Antibody recognition of a DUF1811 family protein

The target was a DUF1811 family protein from Thermicanus. Its site combined helices, strands and the amino-terminal segment, and presented both charged and hydrophobic side chains to the binder, an antibody Fv.

Target sequence: MQKRFSQYTKEELKEEANRLKEELTKTRAEGEHSRANVLEKRYYLALSYLKDPGEILPGVTYSILGDGRELMVEWIDGVMAWGYLYGDRSGEKVAFPIGQLAPKRTCRHH

Starting Fv: VH: EVQLVESGGGLVQPGGSLRLSCAASEFTFSSYDMSWVRQAPGKGLEWVSVIFREGTTLYADSVKGRFTISRDNSKNTLYLQMNSLRAEDTGVYYCARSDKPIIDYWGQGTLVTVSS VL: DIQMTQSPSSLSASVGDRVTITCQASQDVSIYLNWYQQKPGKAPKLLIFDAETLETGVPSRFSASGSGTDFTFTISSLQPEDIATYYCHQSLRFPQTFGQGTRLEIK

Modelled complex:
């Protein structure tokens, strides 16, 4: 019986994250890209419940894993980081699970 | 299990004001985001406003500057202060609970009618 | 704002039929697409969230799929109690937006 990740124990979350990762690998190998995208997003959500929300700071811009865009985080709501997409002129607020966010990196050439 | 009971709807003239309340029970109110969603007679659903558990508020452009969402966690109550009401604000107003922006429970609604 | 467009706007079907409703978002909403059922005179009820996940207690004849901008909702074998209006809803961006609804009738 499926339930929301907010209702899982940490042990259940670790098991489900591993299952999603395995299924994602198989689905990509089979070329089912739409299904793989869904599994990947669910994987990030599961990881978010295993992550310390304090690792994502309001006022900081993060890379969105698997997306190519950046999120300027304005507030944290549970496991979701809310803010606006860099370069998005609509002013609309959007959320991403904290497990999908990574520090912004500056590429350096020497 | 989750209960949301709206009150405060009624008939009001254009330009008037009304305050909606939503009494929440059977869950930890302070742990959830709360929303108002409205439905004009015979029409679809329209998101109106949200108040996040940490206090941030957002509004639909159609109500911005006229409506104020607020909550009192000590009374398990959500509010919507509606000022400068217009005919197009007529509809059933639903109190709604959100978990990770998913609206998962709805009240039965309270009718607001704005007419002369 | 993200516009959500459902097809069809209404339909009639017989008990036991497979019913399919589509929802198209004007911008990418990832998996943050939800489906609601609203019976006449009642509040909406969550059926499916995050594109394809059934809410607790929802019968298995309901299913959904999709990501990005194109989403599908299916009732595999229509039952009399499924008379309702069905809405898709995107929860990625504010303002959150609903499709215009699909009114389902039993023939």
């Amino acid at each position: 019986m499926q339930k929301r990740f907010s209702q899982y124990t940490k042990e259940e979350l670790k098991e489900e994250a591993n299952r999603l990762k395995e299924e994602l690998t198989k689905t990509r190998a089979e070329g089912e890209h739409s299904r793989a995208n869904v599994l990947e997003k669910r994987y990030y959500l599961a990881l978010s419940y295993l992550k310390d929300p304090g690792e994502i700071l309001p006022g900081v811009t993060y890379s969105i894993l698997g997306d190519g865009r950046e999120l300027m985080v304005e507030w944290i709501d549970g496991v979701m980081a809310w803010g606006y997409l860099y370069g998005d002129r609509s002013g609309e607020k959007v959320a991403f699970p904290i497990g999908q966010l990574a520090p912004k990196r500056t590429c350096r050439h020497h | 299990e989750v209960q949301l009971v709206e009150s405060g709807g009624g008939l009001v003239q254009p330009g008037g004001s009304l305050r909606l309340s939503c009494a929440a029970s059977e869950f930890t109110f302070s742990s959830y985001d709360m929303s108002w969603v409205r439905q004009a007679p015979g029409k679809g659903l329209e998101w109106v406003s949200v108040i996040f558990r940490e206090g941030t508020t957002l509004y639909a452009d159609s109500v911005k500057g006229r409506f104020t969402i607020s909550r009192d966690n000590s009374k398990n109550t959500l509010y919507l202060q509606m000022n400068s009401l217009r005919a197009e604000d007529t509809g059933v107003y639903y109190c709604a609970r959100s978990d990770k922006p998913i609206i998962d429970y709805w009240g039965q609604g309270t009718l607001v009618t704005v007419s002369s | 704002d993200i516009q959500m467009t459902q097809s069809p706007s209404s339909l009639s079907a017989s008990v036991g039929d497979r019913v399919t409703i589509t929802c198209q978002a004007s911008q990418d909403v990832s998996i943050y697409l939800n489906w609601y059922q609203q019976k006449p005179g009642k509040a909406p009820k969550l059926l499916i969230f995050d594109a394809e996940t059934l809410e607790t207690g929802v019968p298995s004849r309901f299913s959904a799929s999709g990501s990005g901008t194109d989403f599908t909702f299916t009732i595999s074998s229509l039952q009399p109690e499924d008379i309702a209006t069905y809405y898709c809803h995107q929860s990625l961006r504010f303002p959150q937006t609903f499709g215009q609804g699909t009114r389902l009738e039993i023939k």

Binder residues are marked HC (heavy chain) or LC (light chain) and numbered sequentially along each chain; unmarked residues belong to the target. All structures and effects on binding were computed, not measured. Each step was compared with the incumbent, the best design up to that point.

Step 1. Introducing phenylalanine in place of LC Leu92 increased the predicted affinity. In CDR-L3, the leucine had rested against Val94 and formed a backbone hydrogen bond with Ala95. Phenylalanine kept both contacts and also reached Phe96, suggesting that its ring covered this hydrophobic strand more fully. The variant became the incumbent.

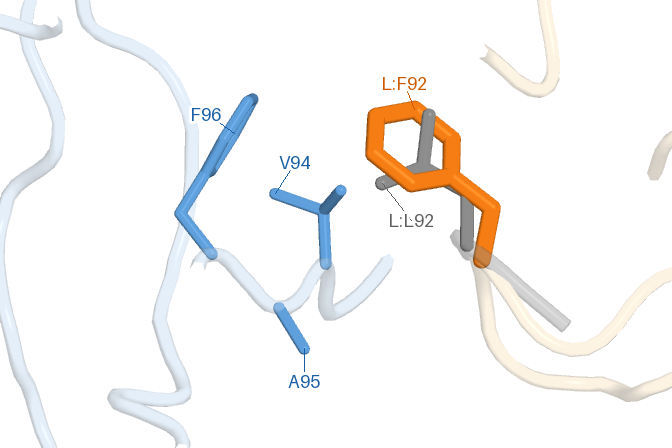
Phenylalanine (orange) in place of LC Leu92 (gray), with target residues Val94, Ala95 and Phe96 (blue). Throughout, dashed lines are the polar contacts of just the one model drawn; the text goes by what most predictions agree on, which may be fewer bonds.

Step 2. After serine was put in place of HC Asp99, the computed affinity was far lower. This CDR-H3 aspartate had made a salt bridge with Arg4 and a hydrogen bond to Ser6. The variant could not be placed reliably on the target and was discarded; a short, neutral side chain probably could not hold the arginine.

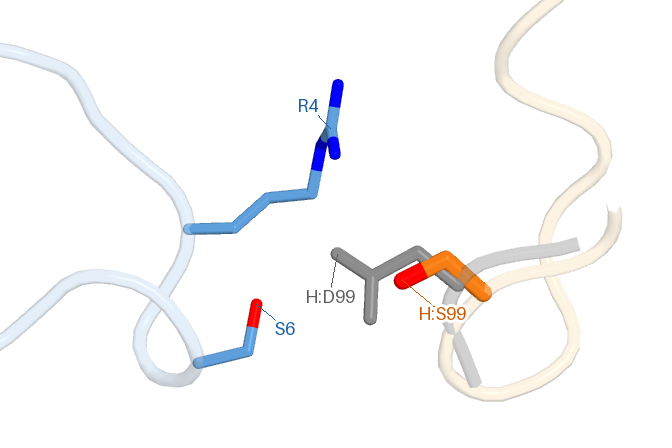
Serine in place of HC Asp99, overlaid on the earlier pose, with Arg4 and Ser6.

Step 3. Given leucine in place of LC Phe92 and serine in place of LC Arg93, the variant was expected to fall short of the incumbent. Leucine retained only the backbone bond to Ala95. Serine still touched Val94 but lacked the arginine's salt bridges to Asp88 and Glu92. Undoing step 1 might alone have explained the decline, and neither substitution was kept.

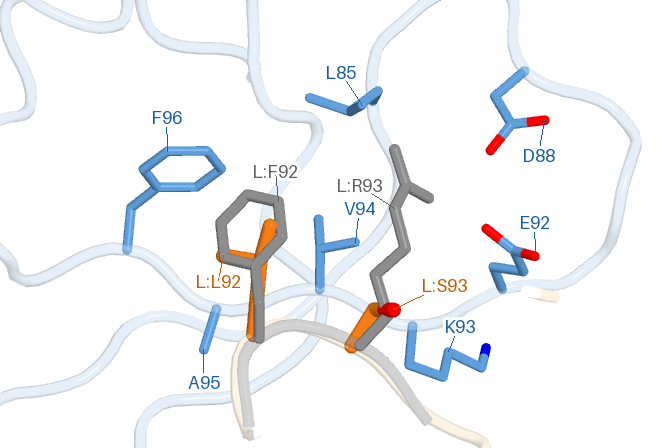
Leucine and serine in place of LC Phe92 and LC Arg93, with Asp88, Glu92, Val94 and Phe96.

Step 4. The variant with glycine in place of LC Ser91 gained predicted affinity and became the incumbent. Both residues merely grazed Trp82, so local contacts did not explain the gain. Elsewhere, HC Leu58 came against Trp75 and LC Phe94 against Lys93, perhaps because a more flexible CDR-L3 let the Fv settle differently.

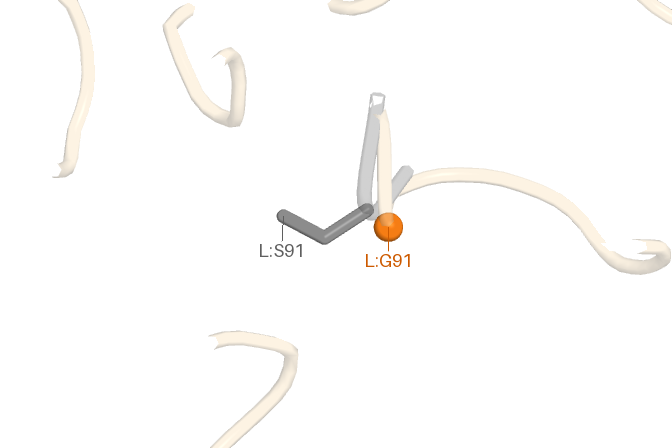
Glycine in place of LC Ser91, with no target residue near enough to be drawn.

Step 5. Introducing aspartate in place of HC Glu54, serine in place of HC Pro101 and proline in place of HC Asp104 greatly decreased the modelled affinity. The original residues had, respectively, hydrogen-bonded to Trp75, lain against Met80 and paired with the charge of Arg4. No dependable structure emerged to show which change mattered most, and the incumbent stayed.

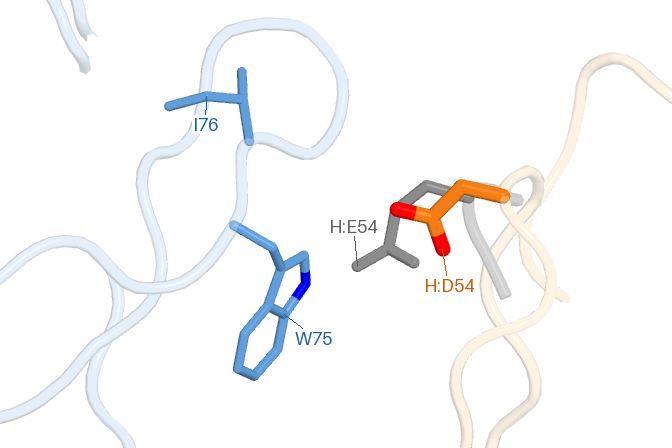
Aspartate in place of HC Glu54, overlaid on the earlier pose, with Trp75 and Ile76.

Step 6. After aspartate was put in place of LC Arg93, the predicted affinity was much lower. The arginine, although near Arg69, had bridged to Asp88 and Glu92 and leaned on Val94. A carboxylate was probably repelled by those two acids, though the variant's binding geometry remained uncertain. It was dropped.

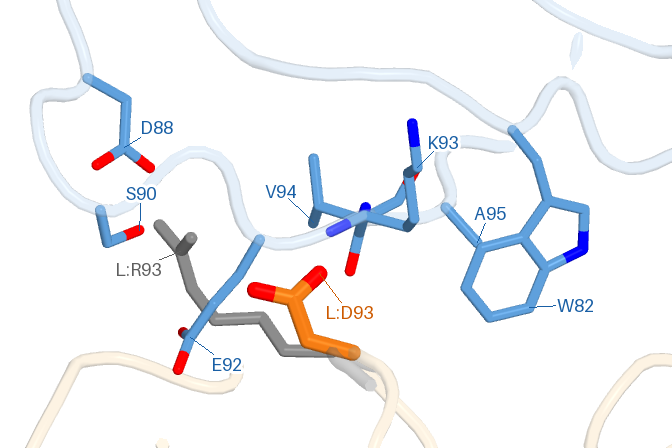
Aspartate in place of LC Arg93, overlaid on the earlier pose, with Asp88, Glu92 and Val94.

Step 7. Given isoleucine in place of HC Leu58, phenylalanine in place of HC Arg97 and tyrosine in place of LC Phe94, the variant was expected to fall far short of the incumbent. Isoleucine preserved the Trp75 contact, while tyrosine kept the backbone bond to Lys93 but no longer nestled against it. Phenylalanine removed a positive charge near Arg4, yet the salt bridge from HC Asp99 to Arg4 vanished. That loss may have outweighed any relief of repulsion, and none of the three was retained.

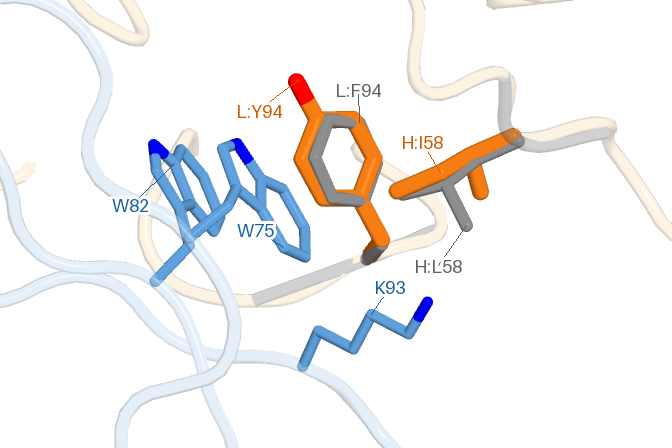
Tyrosine in place of LC Phe94 and isoleucine in place of HC Leu58, with Trp75, Trp82 and Lys93.

Step 8. The variant with glutamine in place of HC Leu58, aspartate in place of LC Glu55 and glutamate in place of LC Phe92 lost much predicted affinity and was set aside. Aspartate maintained the salt bridge to Arg4, but glutamine only brushed Trp75, glutamate gave up the packing against Val94 and Phe96, and LC Ile31 parted from Arg42. Polar groups facing hydrophobic surfaces were a plausible cause.

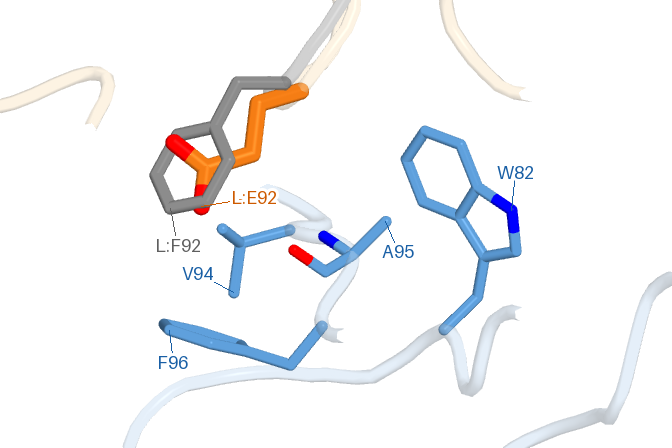
Glutamate in place of LC Phe92, with Trp82, Val94, Ala95 and Phe96.

Step 9. Introducing lysine in place of HC Arg53 and tyrosine in place of LC Phe94 sharply decreased the computed affinity. Despite its charge, lysine did not reproduce the CDR-H2 salt bridge to Asp77. Tyrosine stayed against Trp82 but lost both the packing and the backbone bond with Lys93, and the bridge from LC Glu52 to Arg35 also broke. Either substitution could have been responsible, and both were dropped.

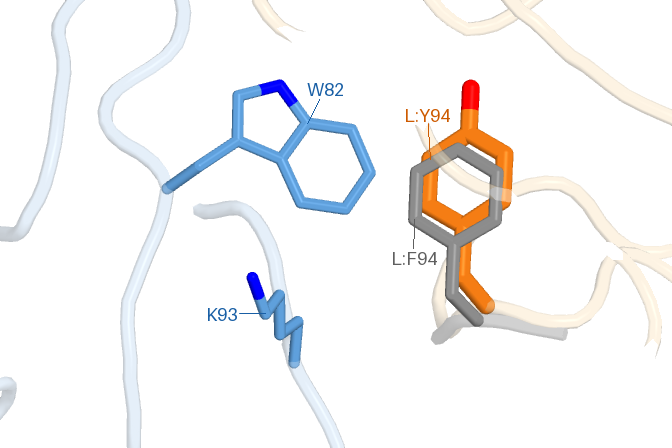
Tyrosine in place of LC Phe94, with Trp82 and Lys93.

Step 10. After histidine was put in place of HC Arg53, the predicted affinity was about the same. A hydrogen bond and close packing replaced the salt bridge with Asp77, while HC Lys100 gained contact with Asp77 and Gly78, and LC Ser30 with Lys41. These contacts apparently compensated for the ion pair. The incumbent stood.

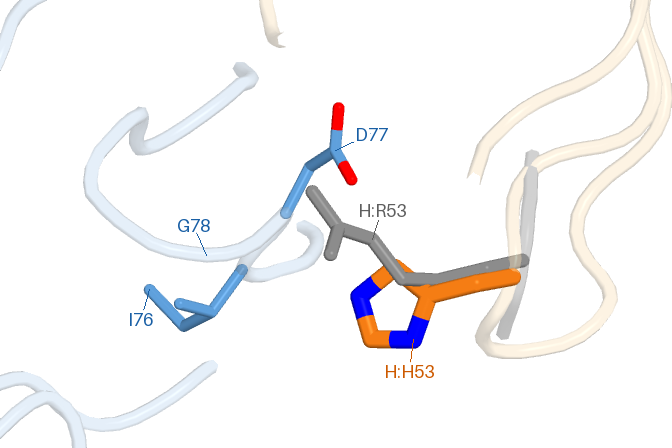
Histidine in place of HC Arg53, with Ile76, Asp77 and Gly78.

Step 11. Given phenylalanine in place of LC Leu54, the variant was expected roughly to equal the incumbent. The CDR-L2 leucine had scarcely reached Gln2, whereas the ring lay against Met1. Meanwhile LC Arg93 lost its bridge to Glu92, possibly cancelling any benefit, and the leucine was retained.

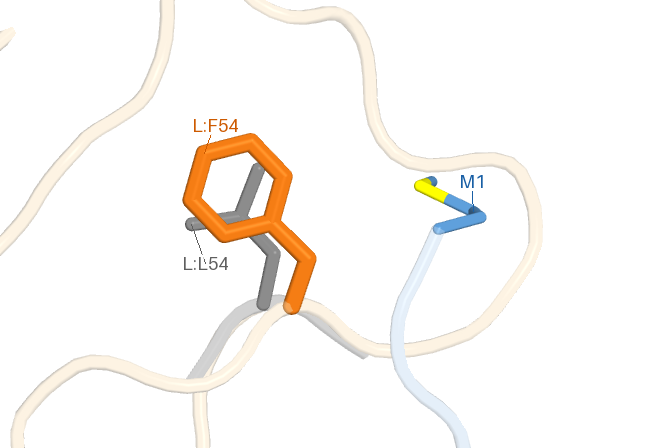
Phenylalanine in place of LC Leu54, with Met1.

Step 12. The variant with threonine in place of HC Arg53, glycine in place of HC Glu54 and glutamate in place of LC Arg93 lost a great deal of modelled affinity. It removed side chains that had engaged Asp77, Trp75, Asp88 and Glu92, yielded no trustworthy structure, and was discarded. An acid at LC position 93 recalled step 6, although its share was not isolated here.

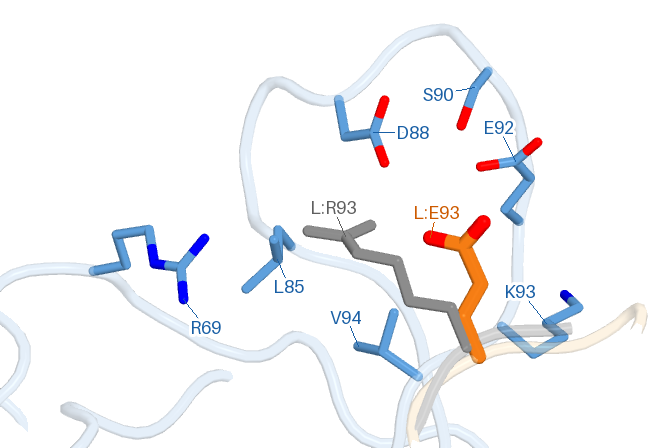
Glutamate in place of LC Arg93, overlaid on the earlier pose, with Arg69, Asp88 and Glu92.

Step 13. Introducing arginine in place of HC Glu54, tyrosine in place of LC Glu52 and aspartate in place of LC Thr53 decreased the predicted affinity. At Arg42, tyrosine added packing and aspartate replaced a hydrogen bond with a salt bridge. However, the bridge to Arg35 disappeared, Trp75 lost its contacts with HC positions 54 and 56, and LC Phe94 loosened from Lys93. The losses seemingly dominated, and the incumbent remained.

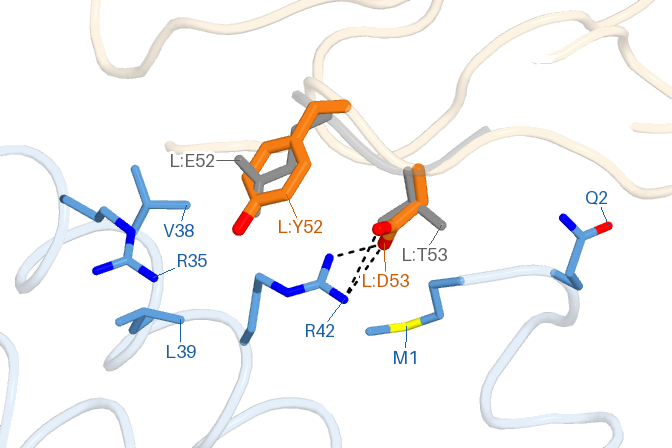
Tyrosine and aspartate in place of LC Glu52 and LC Thr53, with Arg35, Val38 and Arg42.

Step 14. After tyrosine was put in place of LC Phe92, the computed affinity was far lower. Contacts with Val94, Ala95 and Phe96 persisted, and only the packing of LC Phe94 against Lys93 was lost, which hardly explained so large a fall. The added hydroxyl may have been costly to bury. Phenylalanine was kept.

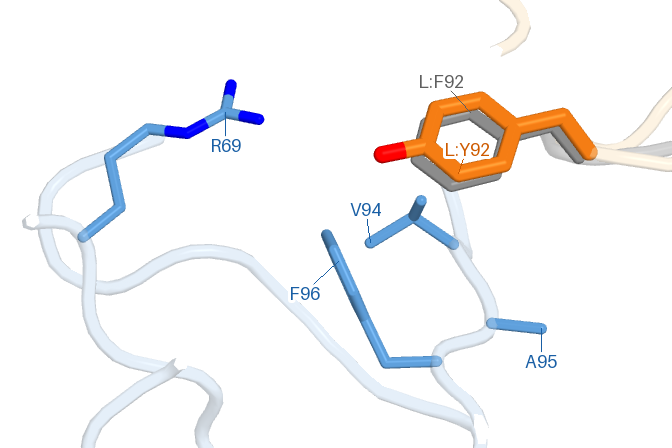
Tyrosine in place of LC Phe92, with Arg69, Val94, Ala95 and Phe96.

Step 15. Given alanine in place of LC Thr53 and tryptophan in place of LC Arg93, the variant was expected to surpass the incumbent. Alanine gave up the threonine's hydrogen bond to Arg42 and most of its contact with Gln2. Tryptophan exchanged two salt bridges and the nearness of a like charge at Arg69 for packing across Leu85, Glu92 and Val94, and LC Tyr32 reached Pro97. The broad indole plausibly repaid the lost polar bonds, but neither substitution was tested alone. Both were carried forward.

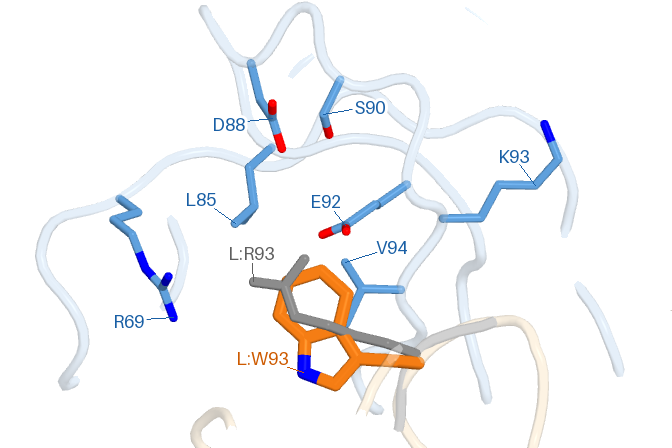
Tryptophan in place of LC Arg93, with Leu85, Asp88, Glu92 and Val94.

Step 16. The variant with aspartate in place of HC Lys100, phenylalanine in place of LC Tyr32 and aspartate in place of LC Glu55 gained predicted affinity. Where lysine had met only Met80, HC Asp100 also fitted against Asp77 and Trp82 and hydrogen-bonded to the latter, despite the like charge of Asp77. In CDR-L1, LC Phe32 added Leu45 and Met80 to the Pro97 contact, while LC Asp55 lost the bridge to Arg4. Closer packing around Met80 may have decided the balance, though no single substitution could be credited. All three were kept.

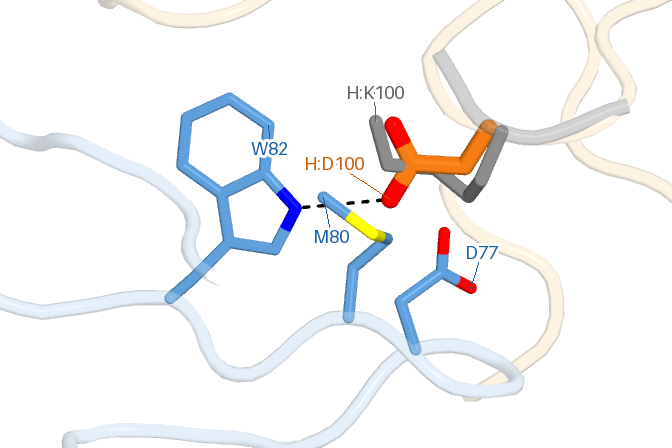
Aspartate in place of HC Lys100, with Asp77, Met80 and Trp82.

The design from step 16 was the best overall, with a confidently modelled interface and a predicted affinity far above that of the starting Fv. It carried HC Asp100, LC Phe32, LC Ala53, LC Asp55, LC Gly91, LC Phe92 and LC Trp93.

Final Fv: VH: EVQLVESGGGLVQPGGSLRLSCAASEFTFSSYDMSWVRQAPGKGLEWVSVIFREGTTLYADSVKGRFTISRDNSKNTLYLQMNSLRAEDTGVYYCARSDDPIIDYWGQGTLVTVSS VL: DIQMTQSPSSLSASVGDRVTITCQASQDVSIFLNWYQQKPGKAPKLLIFDAEALDTGVPSRFSASGSGTDFTFTISSLQPEDIATYYCHQGFWFPQTFGQGTRLEIK

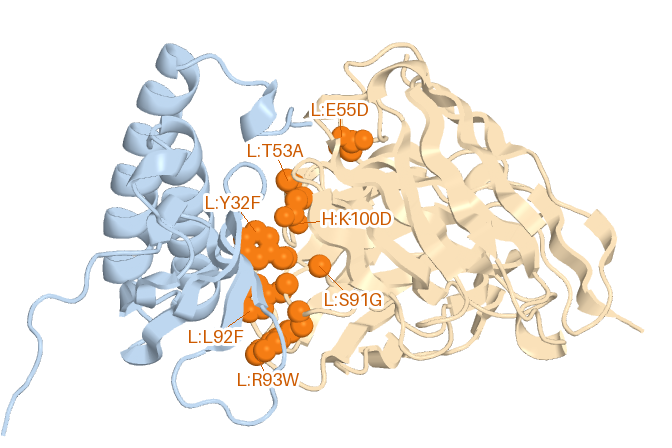
The final complex, with the target pale blue, the binder pale orange and side chains differing from the start as orange spheres.

The predictions favored a CDR-L3 that bonded to the backbone of Lys93 and Ala95 and covered Val94 and Phe96, with glycine at LC 91, phenylalanine at LC 92 and LC 94, and tryptophan at LC 93, where arginine also served. They favored acids at HC 99 and HC 104 facing Arg4, arginine or histidine at HC 53 facing Asp77, and HC Phe52, HC Glu54, HC Thr56 and HC Leu58 around Trp75. Near Met80, the preferred design had LC Phe32 and HC Asp100. Several of these preferences rested on combined substitutions or on contacts alone.

The predictions disfavored tyrosine at LC 92, serine at HC 99 and an acid at LC 93. Less directly, they argued against glutamate at LC 92, tyrosine at LC 94 and uncovering Trp75. On balance, they favored giving up a salt bridge only where close packing was gained in return.